Client: My target is a cupin domain-containing protein from Phenylobacterium sp.: MPAELTGDIDPTTAWPDNRFAPTANGTSCFVIEVPPDAPYTPPFMHSTETLDYLVVLRGEIYCVLEDGEVLLKTGDICVQRGARHAWSNRTSAPCLLFAVMIDGVSG

My starting design is a 66-residue minibinder: SNEIVKLIAIEEDDSIEIYLEDKNGNIYSFKIYPGVFFRFFFTPEEREKIVKKYKEKGIDVEFIFI

This is the structural model for those sequences.
């Protein structure tokens, strides 16, 4: 489906299910700032029905998966295909991620 | 499972800070900087639609403006 090139493109207008997924057949693009993990707080495991391209702009962050975890450092690219995951910032500074989310379907 | 029951959106000049509370009282937060900016803020109508939509899912939504 070709991307829509007109209209209101605010990526936050669709806040489905406590996530920042785009509208149906849409895309969203933003920077997300993830603060250091709060003490004694379990990981917020979540998923979205999207194809996500993320780049760590600053800091580092763990992508926690159901069967392991991956440390992403500044400059690393992460591609998420709807997997259940959590972001865990185990440093003392915020992590910045550039994100593009593309509406997807489970096949 | 982290069942979310409350969402607080704090709208600032160029960002929106989100706080999520789950049923056990855990608080998660993050901040969003939208990319292309025809609008950083929702209209009153958009906010009302969001509150209604999330209420149907059992999530209370509150917008705070700074």
């Amino acid at each position: 489906m070709p991307a829509e090139l007109t209209g209101d493109i605010d990526p936050t207008t669709a806040w489905p299910d406590n996530r920042f997924a785009p509208t149906a057949n849409g895309t969203s693009c933003f920077v997300i700032e993830v603060p250091p993990d709060a003490p004694y707080t379990p990981p917020f495991m979540h998923s979205t029905e999207t194809l996500d391209y993320l780049v760590v702009l600053r800091g580092e962050i763990y992508c926690v998966l159901e069967d392991g975890e991956v440390l992403l450092k500044t400059g690393d690219i992460c591609v998420q295909r709807g997997a259940r995951h959590a972001w865990s910032n185990r440093t003392s500074a915020p992590c910045l991620l550039f994100a593009v989310m593309i509406d997807g379907v489970s096949g | 499972s982290n069942e979310i029951v409350k969402l607080i959106a704090i709208e600032e000049d160029d960002s929106i800070e989100i706080y999520l509370e789950d049923k056990n009282g855990n608080i998660y937060s993050f901040k969003i900087y939208p990319g292309v900016f025809f609008r950083f803020f929702f209209t009153p109508e958009e906010r009302e639609k969001i509150v209604k939509k999330y209420k149907e899912k059992g999530i209370d939504v509150e917008f705070i403006f700074i």

Where does it sit?

Consultant: All the structures and binding outcomes here are computed predictions, not measurements. The binder's third strand pairs with target Val31 and Glu33, while its hydrophobic side chains meet target Trp15, Phe20, Phe30, Ile32 and Phe44. The starting design is the current lead until a mutant beats it, and only then do edits carry forward.

Client: Is I18F/L20V/Y28F/Y33L likely to hurt the interaction?

Consultant: Yes, it is predicted to hurt badly. In the current lead, binder Ile18 touches target Trp15 and Phe20, and binder Leu20 touches target Phe44. The two tyrosines hydrogen-bond to target Pro42 and Glu33. The mutant has no reliable placement, so I can't single out an edit.

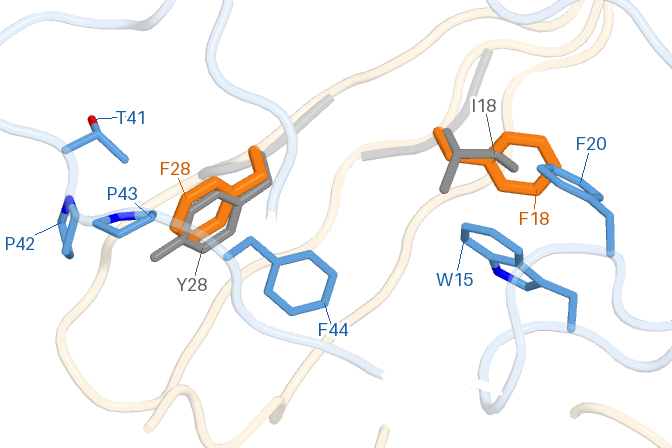
Y28F and I18F near target Trp15, Phe20 and Phe44, with old side chains gray, new ones orange and target residues blue. The close-ups each come from a single predicted structure, whose polar contacts are dashed; the text counts only contacts that most of the models share.

Client: Does N26G/F30L give better affinity?

Consultant: No, far poorer predicted affinity. Binder Asn26 rests against target Thr41 and Pro42, and binder Phe30 against target Phe20 and Ile32. Shrinking both may remove packing, though the new contacts are uncertain.

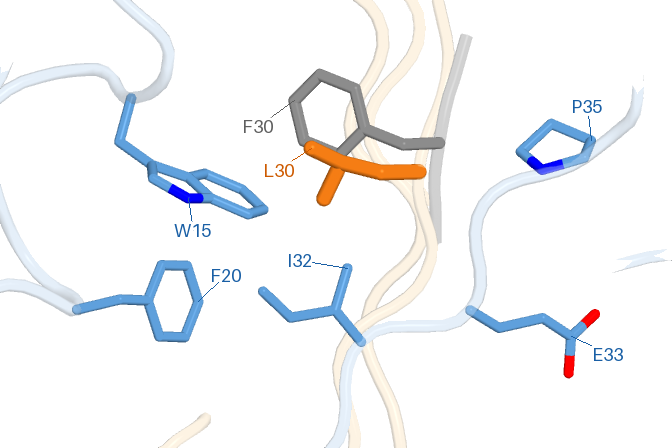
F30L near target Phe20 and Ile32.

Client: How does I16T/K31E/V36K compare with the current lead?

Consultant: It is expected to bind much worse, with no clear pose. Threonine offers target Trp15 less hydrophobic surface, and binder Glu31 might repel target Glu33, its partner across the paired strands.

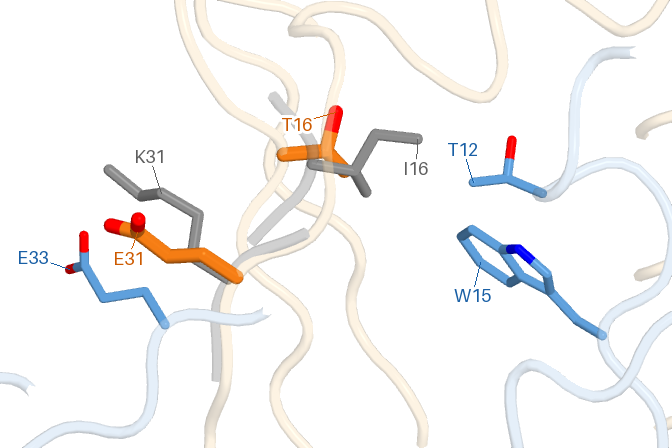
K31E and I16T overlaid on the earlier pose, near target Glu33 and Trp15.

Client: After S29K/V36P/F42R, how well does it bind?

Consultant: Far less well, by prediction. Binder Phe42 lies against target Trp15, and a charged arginine may replace that ring poorly. Without a trustworthy pose, the other edits remain suspects too.

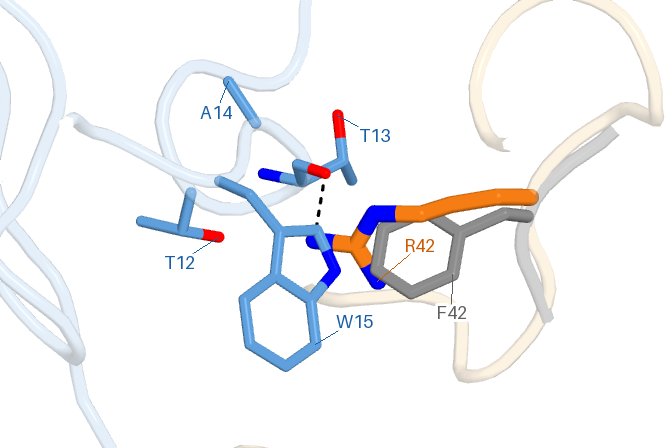
F42R near target Thr13 and Trp15.

Client: Would S29M/Y33L/V36N/Y54K hurt?

Consultant: Yes, the predicted loss is large, and the binder's position becomes uncertain. Leucine cannot reproduce binder Tyr33's side-chain hydrogen bond to target Glu33, and the binder's helix loses the Tyr54 ring that meets target Pro16.

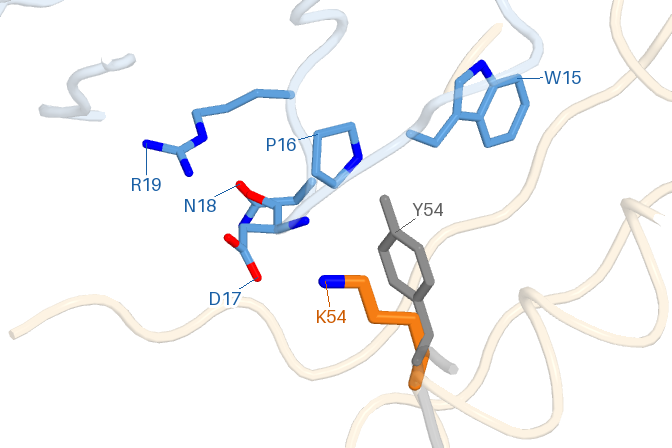
Y54K overlaid on the earlier pose, near target Pro16 and Asp17.

Client: Does L7F/F38L/K57N improve affinity?

Consultant: No, computed affinity is much poorer. Of these binder residues, only Leu7 has a steady contact, with target Trp15. Phenylalanine might crowd it, but there is no dependable structure to confirm that.

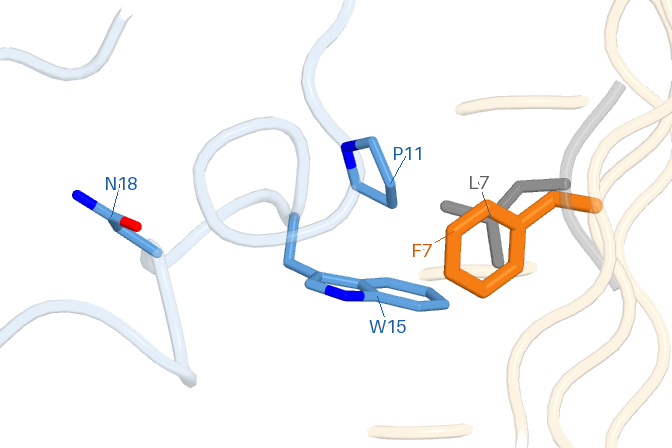
L7F near target Trp15.

Client: How does I4E/F42M/K53E compare?

Consultant: It is modelled as binding far worse, without a settled pose. Binder Ile4 touches target Phe44, where a charge is plausibly unwelcome, and F42M removes an aromatic neighbour of target Trp15.

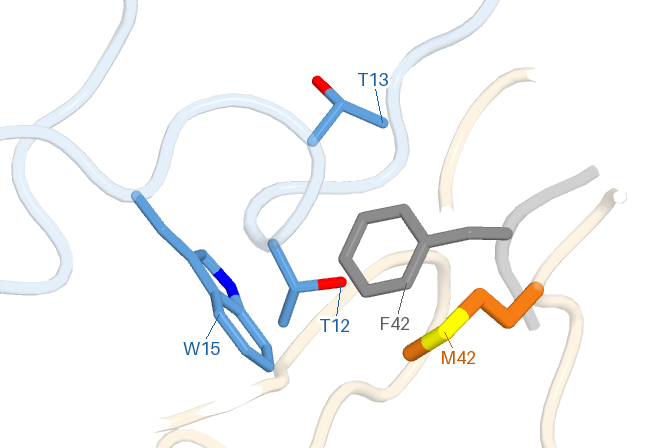
F42M overlaid on the earlier pose, near target Trp15.

Client: How well does I16E/F63L bind?

Consultant: Less well than before, the prediction says. Binder Ile16 and Phe63 both reach from strands to target Trp15. The new arrangement is unclear, but a charge and a smaller side chain may cover that ring poorly.

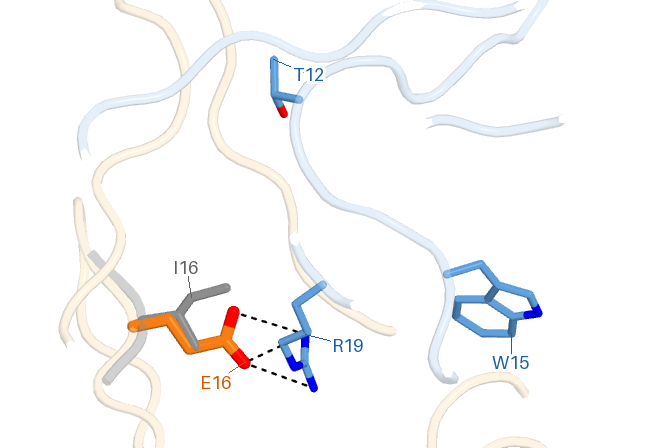
I16E near target Trp15 and Arg19.

Client: Is N26Y/K31R/F38Y likely to hurt?

Consultant: No, it is predicted to help, and becomes the current lead. Binder Tyr26 keeps the contacts with target Thr41 and Pro42. Binder Arg31 retains the backbone bond to target Glu33 and now also lies against it, while binder Tyr38 grazes target Thr12. Larger side chains may fit more snugly, but the pose also shifts, so no edit earns sole credit.

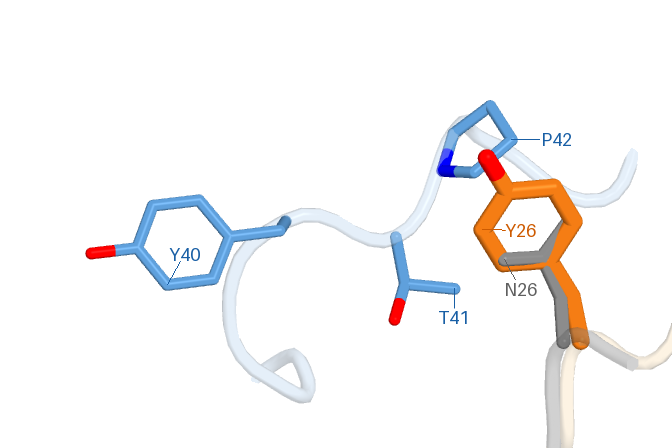
N26Y near target Thr41 and Pro42.

Client: Does Y28P/F30W/F63Y give better affinity than that?

Consultant: No, expected affinity is far poorer, and no convincing pose emerges. Binder Tyr28 touches target Thr41 and Phe44 and bonds to target Pro42's backbone. Proline removes that ring and may distort the strand, while binder Trp30 may be too bulky beside target Phe20 and Ile32.

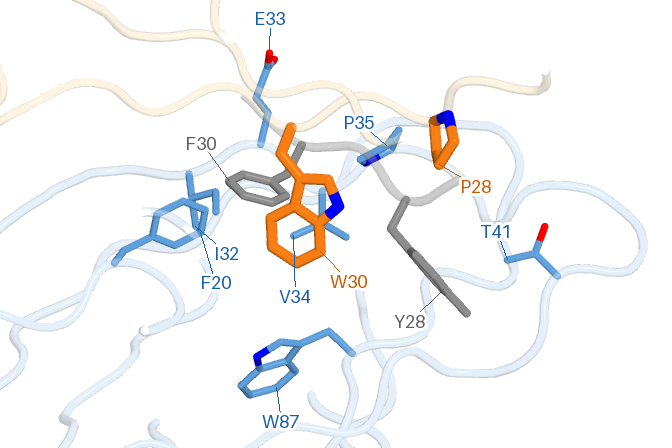
F30W and Y28P near target Phe20, Ile32 and Thr41.

Client: Following Y28F/R31H/Y33F/Y38L, how does binding compare?

Consultant: It is predicted to be much worse. Binder positions 28 and 33 keep their rings but lose their hydroxyls, which suggests that the hydrogen bonds to target Pro42 and Glu33 matter. With two other edits and no reliable pose, that remains an inference.

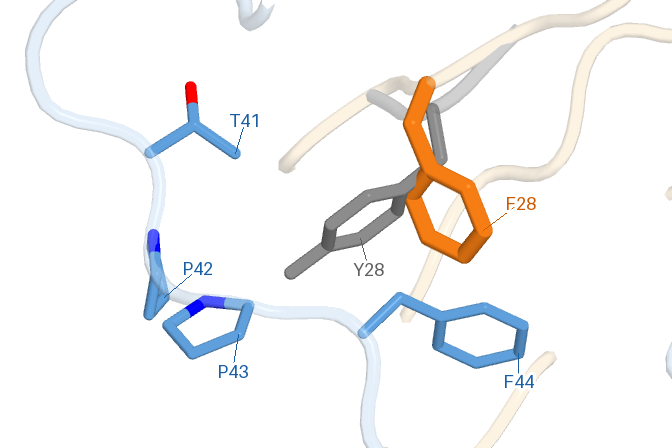
Y28F overlaid on the earlier pose, near target Pro42 and Phe44.

Client: After N2Q/G35P/F40P/K53R, how well does it bind?

Consultant: Better, by prediction, so these edits stay. Binder Asn2 touches target Phe44 and bonds to the backbone of target Met45. The longer Gln2 does both and also bonds to target Pro43's backbone. Binder Pro35 brushes target Cys29, and binder Leu7 gains a contact with target Pro16. The prolines might also stiffen their loop.

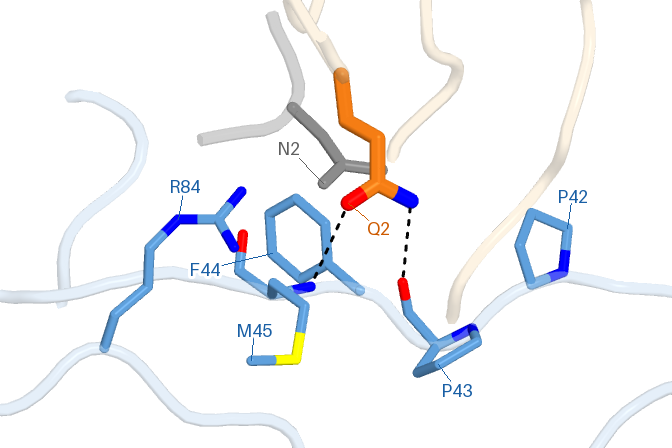
N2Q near target Pro43, Phe44 and Met45.

Client: Would S29P/F37G hurt the interaction?

Consultant: No, it is expected to help, and both edits carry forward. Binder Ser29 only skims target Pro35, whereas Pro29 sits against it, plausibly a good match of nonpolar rings. Binder position 37 has no steady contact either way, and binder Leu7 loses its contact with target Pro16.

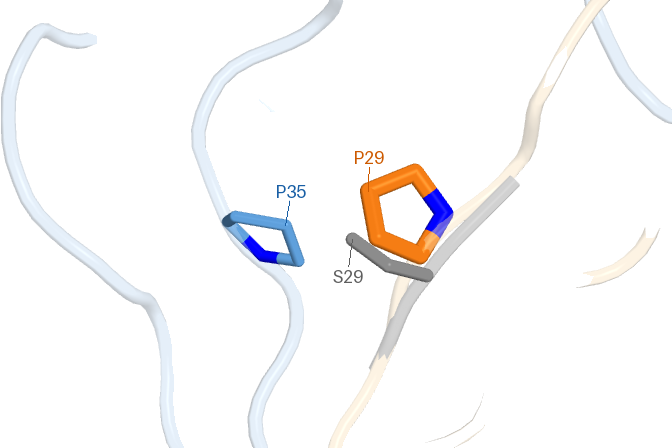
S29P near target Pro35.

Client: Does P35V/Y54H improve affinity?

Consultant: No, modelled affinity is poorer. Binder Val35 keeps proline's contact with target Cys29 and adds target Phe30. Binder position 54 trades packing against target Asn18 for packing and a hydrogen bond with target Asp17, and the pose shifts. These contacts don't explain the loss.

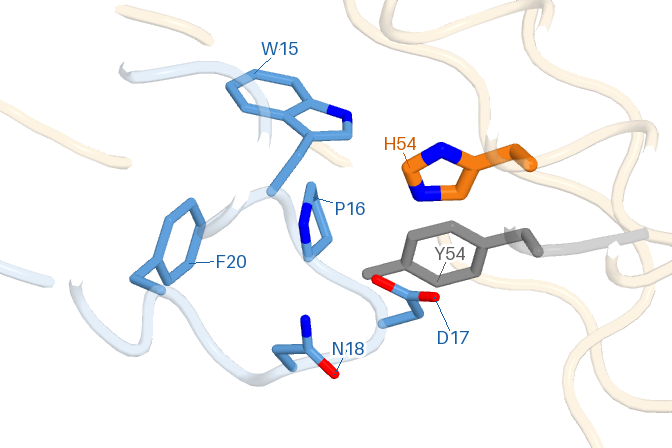
Y54H near target Asp17 and Asn18.

Client: How does Q2E/R31G/Y38R/K49I compare with the current lead?

Consultant: It is predicted to bind far worse, and cannot be placed reliably. Glutamate lacks the amide with which binder Gln2 can donate hydrogen bonds to target Pro43 and Met45. Binder Gly31 has no side chain to lay against target Glu33 and may loosen the strand.

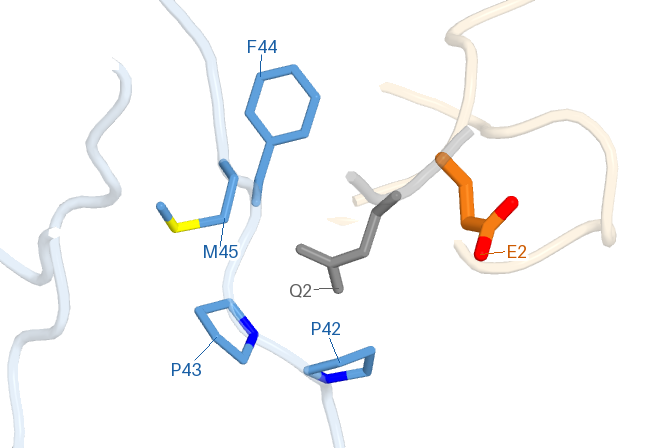
Q2E near target Pro43, Phe44 and Met45.

Client: How well does L20F/I27H bind?

Consultant: Less well, as modelled. Binder Phe20 still meets target Phe44, and binder position 27 still only grazes target Thr41. However, binder Ile16, Tyr28 and Phe30 lose their respective links to target Trp15, Pro42 and Phe20. Perhaps the larger ring wedges the surfaces apart.

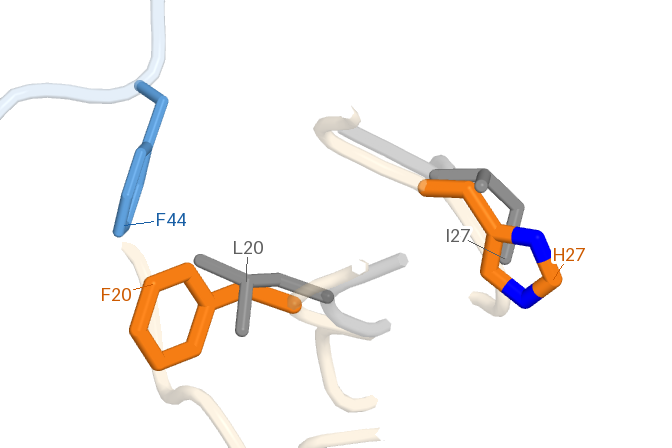
L20F and I27H near target Phe44.

Client: Is D22T/R39K/F41Q/K49R likely to hurt?

Consultant: No, it is predicted to help, and becomes the current lead. Binder Thr22 gains packing against target Phe44, and binder Arg49 forms a new salt bridge with target Asp17. Binder Arg39 sits near the similarly charged target Arg19, whereas Lys39 makes a backbone hydrogen bond to target Trp15. The backbones of binder Pro40 and Gln41 now bond to target Arg19. Better charge matching and loop anchoring may both contribute.

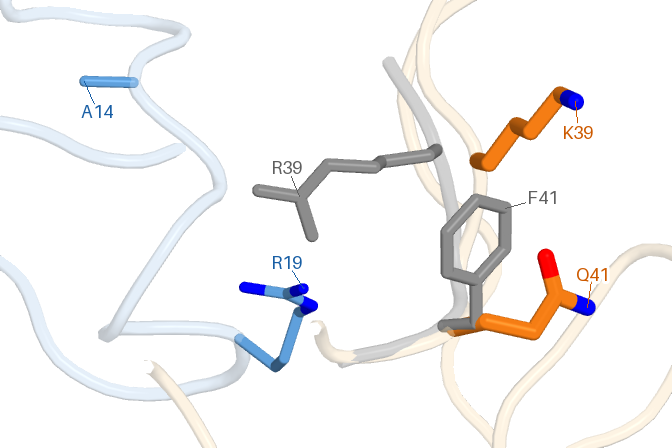
R39K and F41Q near target Ala14 and Arg19.

Client: Which design is best overall?

Consultant: That mutant, predicted to bind far better than the start and with a confidently modelled interface: SQEIVKLIAIEEDDSIEIYLETKNGYIYPFRIYPPVGYKPQFTPEERERIVKRYKEKGIDVEFIFI

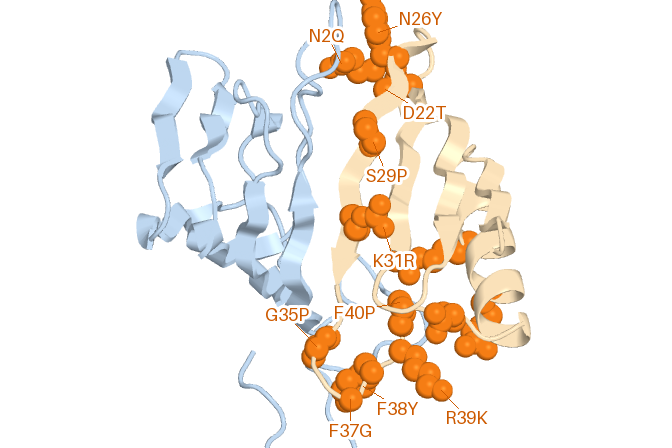
The final complex, with the target pale blue, the binder pale orange and side chains that differ from the start as orange spheres.

Client: So what does this target want?

Consultant: The predictions favor a binder strand paired with target Val31 and Glu33. On the binder, Arg31 supplies a salt bridge, Tyr33 a hydrogen bond, and Phe30 and Ile32 hydrophobic cover around target Phe20. Binder Pro29 suits target Pro35.

Along the target's Thr41 to Met45 loop, they favor binder Gln2 and Tyr28 as hydrogen-bond donors, with Ile4, Thr22 and Tyr26 for packing. Target Trp15 is covered by binder Ile32, Pro34, Pro35 and Tyr38, while target Asp17 and Arg19 find opposite charges in binder Arg49 and Glu46.

They disfavor replacing binder Tyr28 or Tyr33, resizing binder Phe30, or putting acidic side chains at binder positions 2, 4, 16 or 31. Every mutant combines several edits, so each of these preferences is an inference.